Mutating a nanobody against hydantoin utilization protein C

The target was hydantoin utilization protein C from Actinomycetes.

Target sequence: MCLGIPGQVVRMLEGYGGQLALVDVAGEHRKVNIGMLPEETFARGDWVIIHMGFVVEKTDKAGAAAAMSGLKLMGTGIGIEDPP

Starting nanobody, numbered sequentially along the chain: EVQLVESGGGVVQPGGSLRLSCAASGFTFSDYHMYWYRQAAGIERELIASILTDGSELYVKSVKGRFTISRDNSENTMYLQMNSLRAEDTGLYYCAKNKEGPEDVFSASGDFELYWGQGTLVTVSS

Predicted complex (target, then binder):
Amino acid sequence: MCLGIPGQVVRMLEGYGGQLALVDVAGEHRKVNIGMLPEETFARGDWVIIHMGFVVEKTDKAGAAAAMSGLKLMGTGIGIEDPP
Amino acid sequence: EVQLVESGGGVVQPGGSLRLSCAASGFTFSDYHMYWYRQAAGIERELIASILTDGSELYVKSVKGRFTISRDNSENTMYLQMNSLRAEDTGLYYCAKNKEGPEDVFSASGDFELYWGQGTLVTVSS
């Protein structure tokens, strides 16, 4: 499946039609576009999966951890950890 | 010089179909994600569909199943097939690409700056 980068919403940004959010991605705050999911609401603390600058899925902590494990296997050969 | 030229807009009855095209030049087309945005009167532009460099197609819920985005890298052209059109689909349709490339996995090209076409008008008359 398409791999996504996990992130956690910091806040919504004004402008851009309300289509941008600030998201914490691996300790860095990034502007990402939420416009692909206009029916969803996003708030501080929500977990998201990002692909190429776009949120493609709203998820939870477990889903974010799973996505991070997949990225670590690609980059380091070691996942974050066992799923619960 | 980057150019994006939309075409294919027009007046159509509800339930009808239109196919939009975006002819691109001035950059390596296959290296960039391409986007369709639309703007209804009095509303800011909204992203409705994206086609990524890996071939992935992304749609907002309101158009998913009715609209199909595609690209032909050999012709430097992106398309939007619009079926089952509704009055709320009326608006200016823009193709767009990120100013900076190749695409950044972590963000929408930093400040999310886009090149835009001039737009093509779609009117769904009731």
């Amino acid at each position: 499946m398409c791999l996504g980068i996990p992130g956690q919403v910091v806040r919504m940004l004004e402008g851009y039609g309300g289509q941008l959010a600030l998201v914490d991605v691996a300790g860095e705050h990034r502007k990402v576009n939420i416009g692909m999911l206009p029916e969803e609401t996003f708030a501080r603390g929500d977990w998201v999966i990002i692909h190429m600058g776009f949120v493609v899925e709203k998820t939870d902590k477990a889903g974010a951890a799973a996505a991070m494990s997949g990225l670590k296997l690609m980059g380091t050969g070691i996942g974050i950890e066992d799923p619960p | 010089e980057v150019q994006l030229v939309e075409s294919g807009g027009g007046v159509v009855q509800p339930g009808g179909s239109l196919r939009l095209s975006c002819a691109a030049s001035g950059f390596t087309f296959s290296d960039y994600h391409m986007y369709w945005y639309r703007q209804a009167a009095g509303i800011e532009r909204e992203l409705i569909a994206s086609i990524l460099t890996d071939g992935s197609e992304l749609y907002v819920k309101s158009v998913k199943g009715r609209f199909t985005i595609s690209r032909d890298n050999s012709e430097n052209t992106m398309y939007l097939q619009m079926n089952s059109l509704r009055a709320e689909d009326t608006g200016l349709y823009y193709c767009a690409k990120n100013k900076e490339g190749p695409e950044d996995v972590f963000s929408a090209s930093g400040d999310f700056e886009l090149y835009w076409g001039q737009g093509t008008l779609v009117t769904v008359s009731s």

All structures and effects on binding were computed by a model rather than measured.

The first variant combined the nanobody mutations D54->L in CDR2 with V105->Q and F106->Y in CDR3. The starting design had no reliable placement on the target, so the original residues had no assignable contacts. The variant underperformed in silico and was dropped. It could not be placed reliably either, leaving no structural explanation.

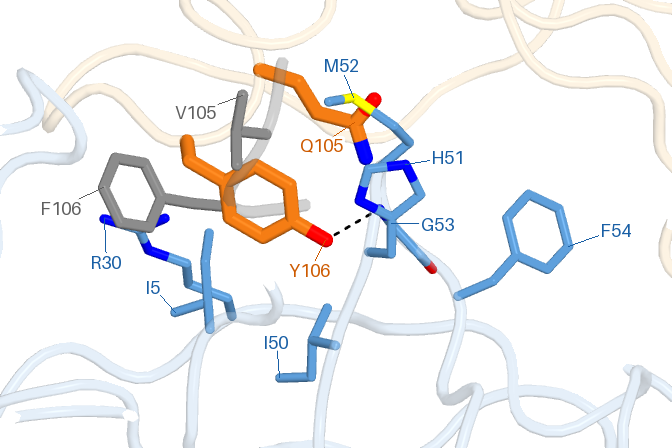
F106->Y and V105->Q, with old side chains in gray, new ones in orange and target residues, including R30, M52 and G53, in blue. Dashes in these pictures mark polar contacts in a single prediction; the text goes by what most predictions agree on, which may be fewer bonds.

Y35->I in CDR1 and F112->Y in CDR3 were then made in the same unplaced starting design. The modelled interaction got stronger, and this variant became the parent sequence. A defined pose emerged in which Y112 lay against target Y16 and L20 and hydrogen-bonded to target N33, while I35 made no lasting contact. Tyrosine plausibly suits this site by offering both a ring and a hydroxyl, although the pairing prevented crediting either mutation alone.

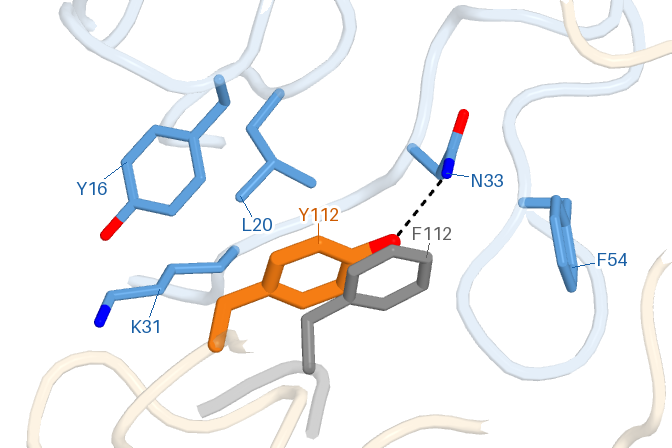
F112->Y among target Y16, L20, K31, N33 and F54.

L58->F enlarged a CDR2 leucine that nestled against target M36, F54 and V56. The mutation was predicted to be deleterious, and leucine stayed. The model no longer settled on a binding geometry, which suggests that this hydrophobic patch accommodates a branched aliphatic side chain better than a larger, rigid ring.

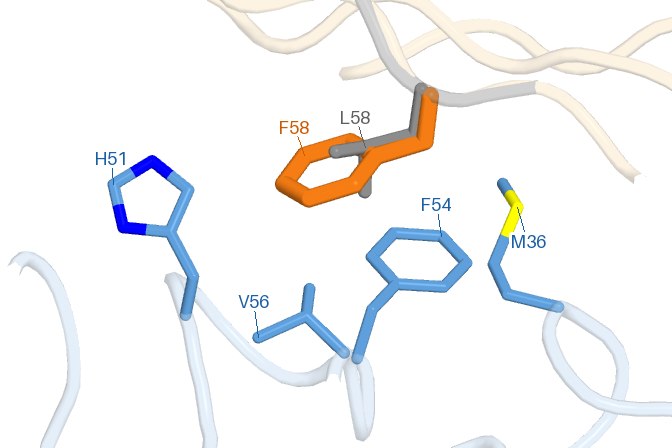
L58->F laid onto the parent pose, beside target M36, F54 and V56.

G101->N replaced a CDR3 glycine that had no persistent contact with the target. This variant outperformed the parent sequence in silico and took its place. N101 had no regular partner on the target either, so contacts did not explain the gain. Asparagine may have restricted the loop's flexibility in a useful way.

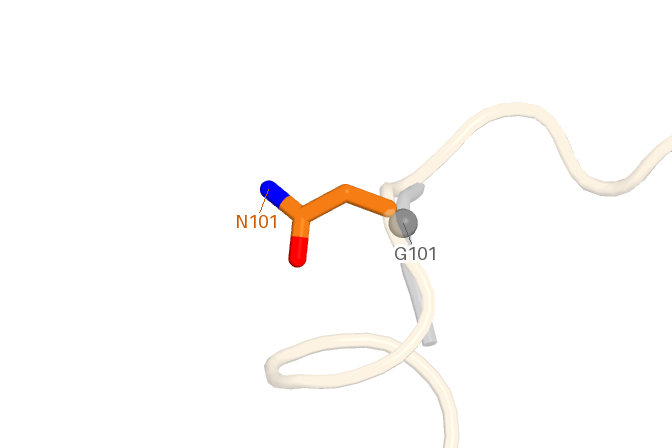
G101->N, with no target residue close enough to be drawn.

The next variant carried S50->D, D54->S and S109->Y. In CDR2, S50 had rested against target F54, and D54 had hydrogen-bonded to target H51 while touching M52. In CDR3, S109 had only grazed target K31. The modelled interaction got much weaker, and the variant was discarded. It had no dependable pose. A carboxylate beside a phenyl ring and the removal of the aspartate facing H51 were both plausible causes.

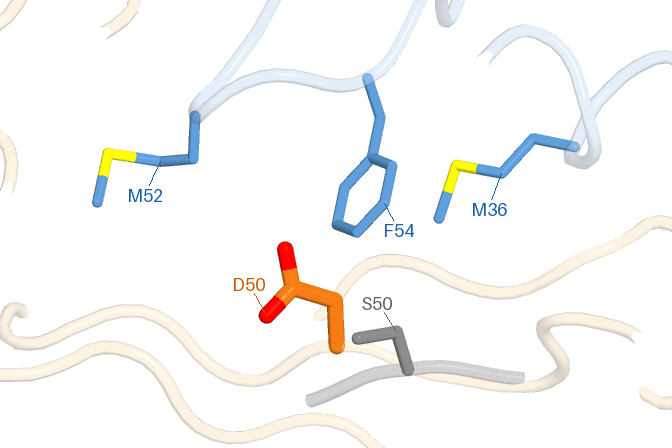
S50->D near target M36, M52 and F54.

D111->P altered a CDR3 aspartate that brushed target Y16. The mutation was predicted to be neutral and was not adopted. Proline made only a glancing contact with target K31, so one marginal contact had apparently been traded for another.

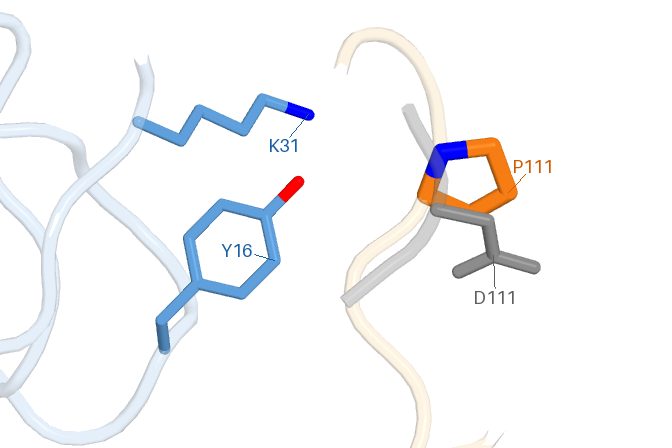
D111->P with target Y16 and K31.

G110->E added a side chain to a CDR3 position engaged in a backbone hydrogen bond with target K31. The variant underperformed in silico, so glycine was retained. E110 merely skimmed target H29 and K31, and the hydrogen bond was gone. Elsewhere, binder I35, Y37 and F106 gained contacts with target F54, N33 and I5, respectively, without making up the difference. The loop may need glycine's small size or conformational freedom to approach K31.

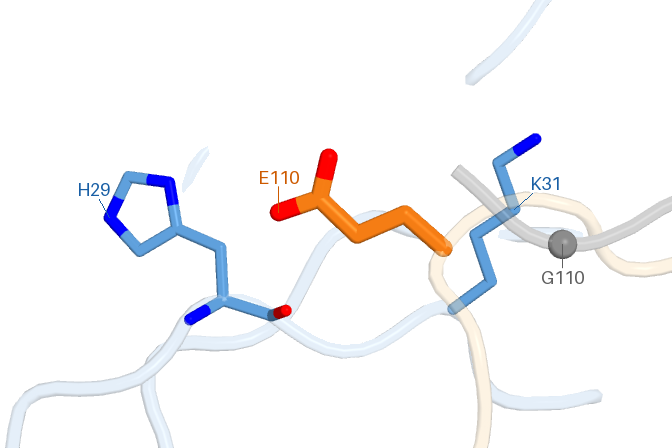
G110->E beside target H29 and K31.

D54->W put an indole in place of the CDR2 aspartate that bonded to target H51 and lay against M52. It was predicted to be strongly deleterious and was rejected. The nanobody lost its well-defined placement, probably because tryptophan is far bulkier and cannot reproduce a carboxylate's hydrogen bonding to histidine.

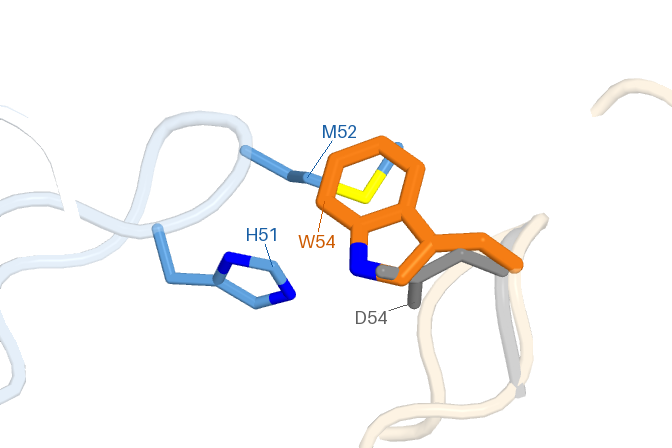
D54->W superimposed on the parent pose, with target H51 and M52.

L58->F was tried again, now with N101 present and the leucine still seated against target M36, F54 and V56. The modelled interaction became much weaker, and the parent sequence stood. Once more no trustworthy pose emerged, consistent with a patch that selects for shape as well as hydrophobicity.

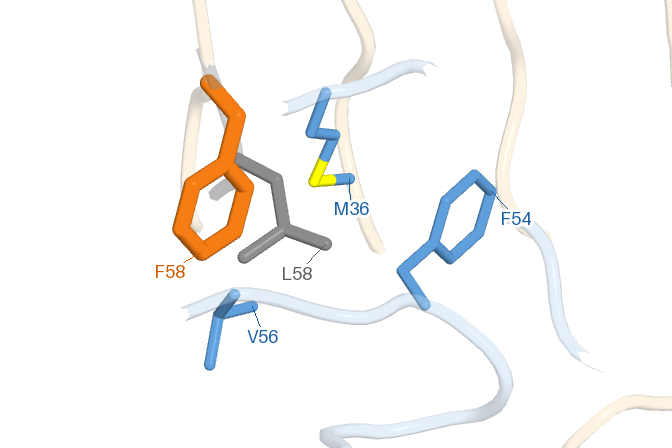
L58->F near target M36, F54 and V56.

I35->F changed a CDR1 isoleucine that just reached target F54. The variant underperformed in silico and was set aside. F35 made fuller contact with the target ring, so the contacts alone did not account for the loss. Added packing did not guarantee a better prediction.

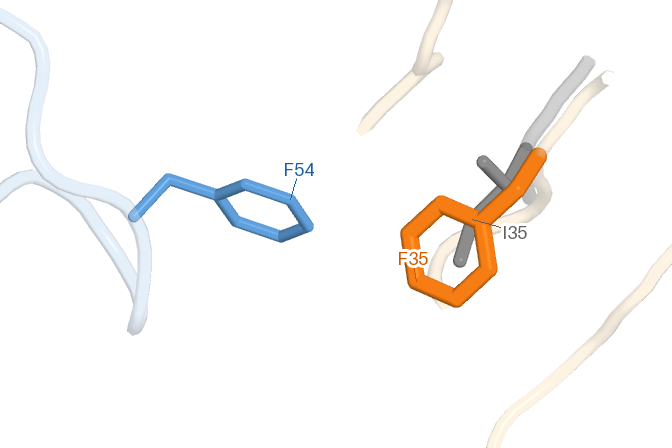
I35->F next to target F54.

S50->L, D54->S and F106->E were introduced together. S50 had touched target F54, and D54 had engaged target H51 and M52. F106 had leaned on target G53 and shared a main-chain hydrogen bond with target K31. The combination was predicted to be highly deleterious and was not kept. With no credible pose, the cause remained open: crowding at position 50, loss of the aspartate or a new charge in CDR3 could each have contributed.

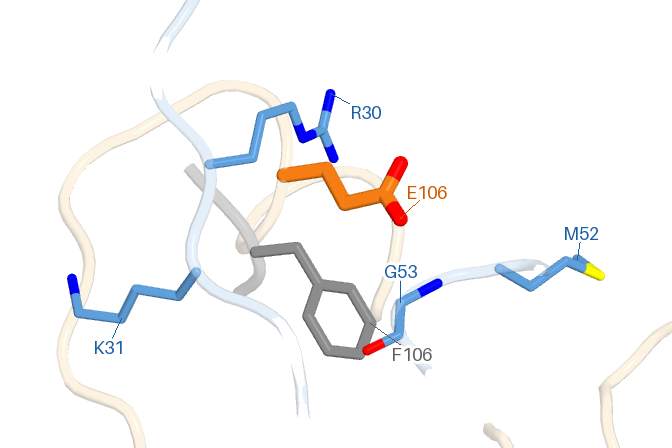
F106->E laid onto the parent pose, among target R30, K31, M52 and G53.

Another variant combined I35->Y, F106->I and A108->G. I35 had lightly touched target F54, F106 had engaged target K31 and G53, and A108 had rested on target H29 while making a backbone hydrogen bond to K31. The modelled interaction weakened, leaving the parent sequence unchanged. Y35 packed against target F54, but I106 and G108 only grazed target R30 and K31, respectively. The loosened hold of CDR3 was a likely cause, though no mutation was isolated.

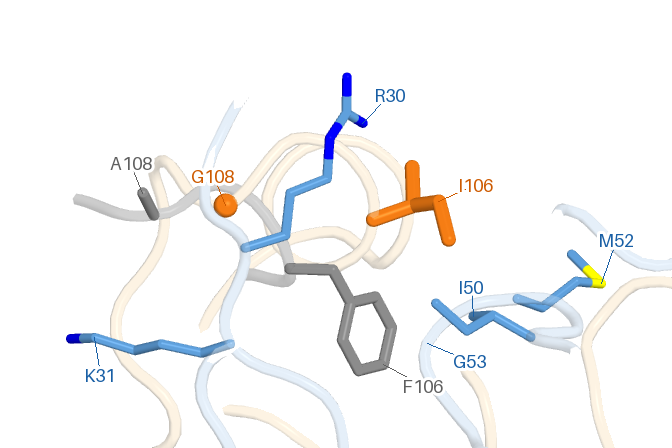
F106->I and A108->G, with the old binder laid onto the new pose near target R30, K31 and G53.

D54->M offered a flexible, nonpolar side chain where aspartate had contacted target H51 and M52. This variant underperformed by a wide margin in silico, and D54 remained. No reliable geometry was found. Taken with the tryptophan result, this suggested that the short, acidic partner for H51 mattered more than any extra hydrophobic surface near M52.

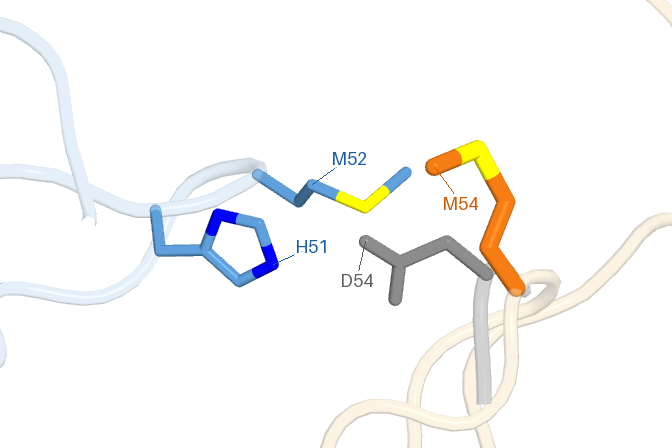
D54->M superimposed on the parent pose, beside target H51 and M52.

E100->Q, V105->W and F106->Q all fell in CDR3. E100 had no stable target contact, V105 brushed target K31, and F106 lay on target G53 while pairing its backbone with that of K31. The set was predicted to be beneficial and entered the parent sequence. Q100 still lacked a target partner, but W105 now packed against G53. Q106 preserved the contacts of the phenylalanine and added packing and a hydrogen bond with target R30. An amide suits an arginine neighbor, and an indole can cover the backbone exposed at a glycine, but the gain could only be assigned to the group.

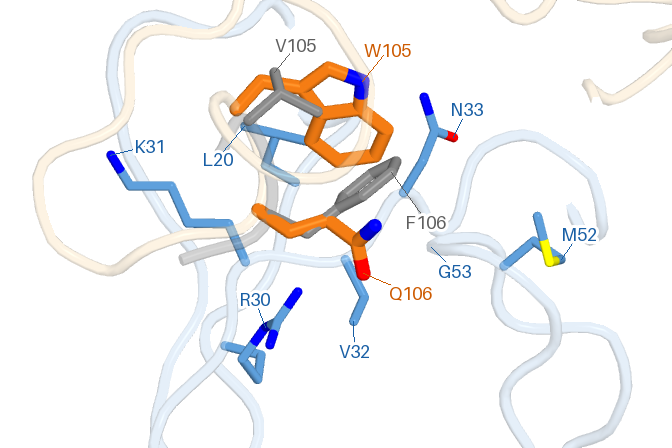
F106->Q and V105->W with target residues including R30, K31, M52 and G53.

S50->V and L58->K changed two CDR2 residues that both touched target F54, with the leucine also contacting target M36 and V56. The modelled interaction got far weaker, and neither mutation was carried forward. The pose became uncertain. Burying a lysine charge in a nonpolar patch would be costly, and the branched valine may also have fitted poorly.

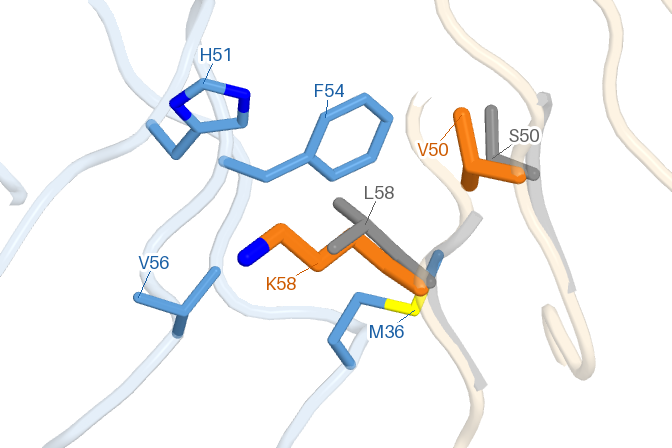
L58->K and S50->V laid onto the parent pose, near target M36, H51, F54 and V56.

I35->Y was next made alone, in a parent sequence where the isoleucine had no consistent target contact. The variant outperformed that parent in silico and replaced it, restoring the starting residue. Y35 packed against target F54. Because phenylalanine had done likewise and underperformed, packing was not a sufficient explanation. The hydroxyl or the remodelled CDR3 may have made the difference. The result also hinted that F112->Y had driven the early gain it shared with Y35->I.

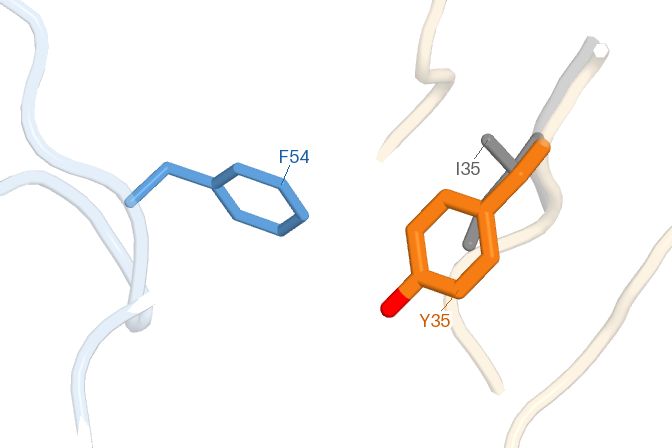
I35->Y beside target F54.

S56->Y, Q106->R and G110->W came as a group. S56 in CDR2 had hydrogen-bonded to target H51, Q106 to target R30 and the backbones of K31 and G53, and G110 had made its backbone bond with K31. The variant was predicted to be strongly deleterious and was dropped. Y56 touched target C2 and H51 without the hydrogen bond, R106 made a backbone bond with target R30 and reached I80, and W110 scarcely met K31. Binder K61 gained contact with target E39, and W105 with target I50 and M52, but binder S50 left target F54, and S107 and A108 lost their bonds to K31. The larger side chains seemed to have shifted the interface out of register.

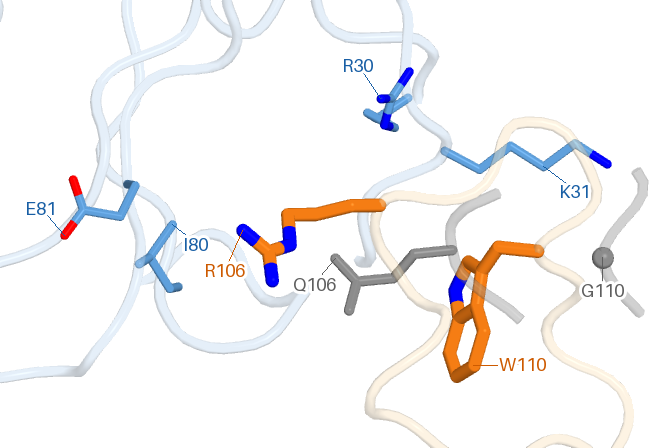
Q106->R and G110->W, with the old binder laid onto the new pose near target R30, K31, I80 and E81.

K99->D reversed the charge of a CDR3 residue with no sustained target contact. In silico it underperformed severely, and lysine was kept. D99 did not engage the target either, but binder S50 lost its contact with target F54. The effect was presumably indirect, perhaps through loop conformation or overall charge.

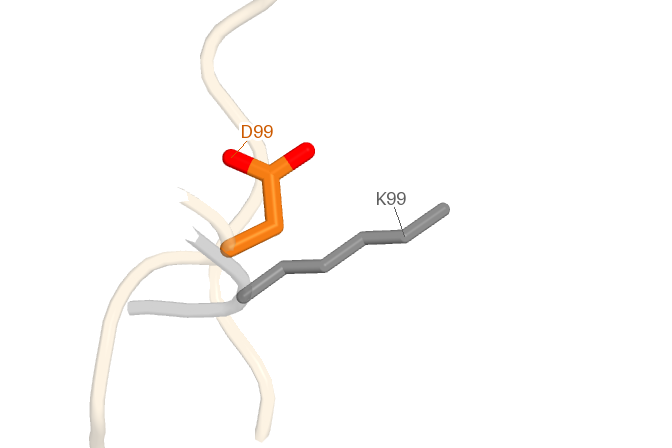
K99->D, with no target residue near enough to be shown.

D111->P was revisited in the current parent sequence, where the aspartate had no regular target partner. This time the modelled interaction got much weaker, and the mutation was rejected. P111 brushed target Y16 and K31, while binder Q106 and S107 lost their backbone bonds to K31 and binder H33 came away from target F54. Proline's constrained backbone, tolerated earlier, appeared to be incompatible with the loop in this sequence background.

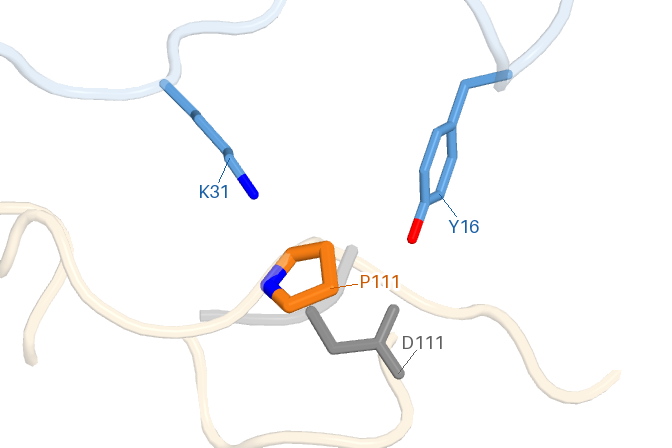
D111->P near target Y16 and K31.

The best design overall was the variant in which I35->Y alone had restored the tyrosine. It differed from the start by E100->Q, G101->N, V105->W, F106->Q and F112->Y, far outperformed it in silico, and had a confidently predicted interface.

Final sequence: EVQLVESGGGVVQPGGSLRLSCAASGFTFSDYHMYWYRQAAGIERELIASILTDGSELYVKSVKGRFTISRDNSENTMYLQMNSLRAEDTGLYYCAKNKQNPEDWQSASGDYELYWGQGTLVTVSS

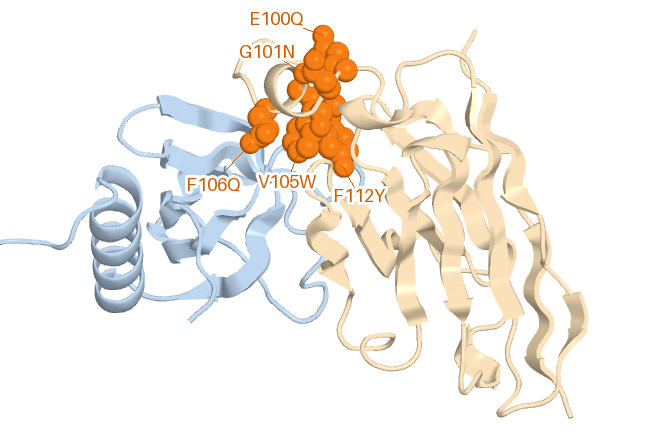
The whole final complex, with the target in pale blue, the binder in pale orange and side chains that differ from the start as orange spheres.

The predictions favored a binder that covered the target's hydrophobic surface around M36, M52, F54 and V56 with closely fitting side chains. Binder H33, Y35, S50, L52, L58 and W105 surrounded target F54, with leucine preferred at position 58 and, in the final background, tyrosine at 35. A small serine remained at 50, although its replacements were only tested in combinations. Framework L47 and V60 extended the cover over target M36. Polar partners completed the site: binder D54 and S56 for target H51, framework Y37 for target Q19, and Y112 for target N33, with that tyrosine also resting on target Y16 and L20.

In CDR3, the predictions favored backbone hydrogen bonds between binder positions 106, 107, 108 and 110 and target K31, with a glutamine at 106 reaching target R30 and a glycine at 110. Away from direct contact, they preferred lysine at 99 and asparagine at 101. They disfavored hydrophobic replacements for D54, phenylalanine at 35 or 58, probably a charge against the hydrophobic patch, aspartate at 99, and bulky residues or proline wherever these disturbed the loop's bonds to target K31.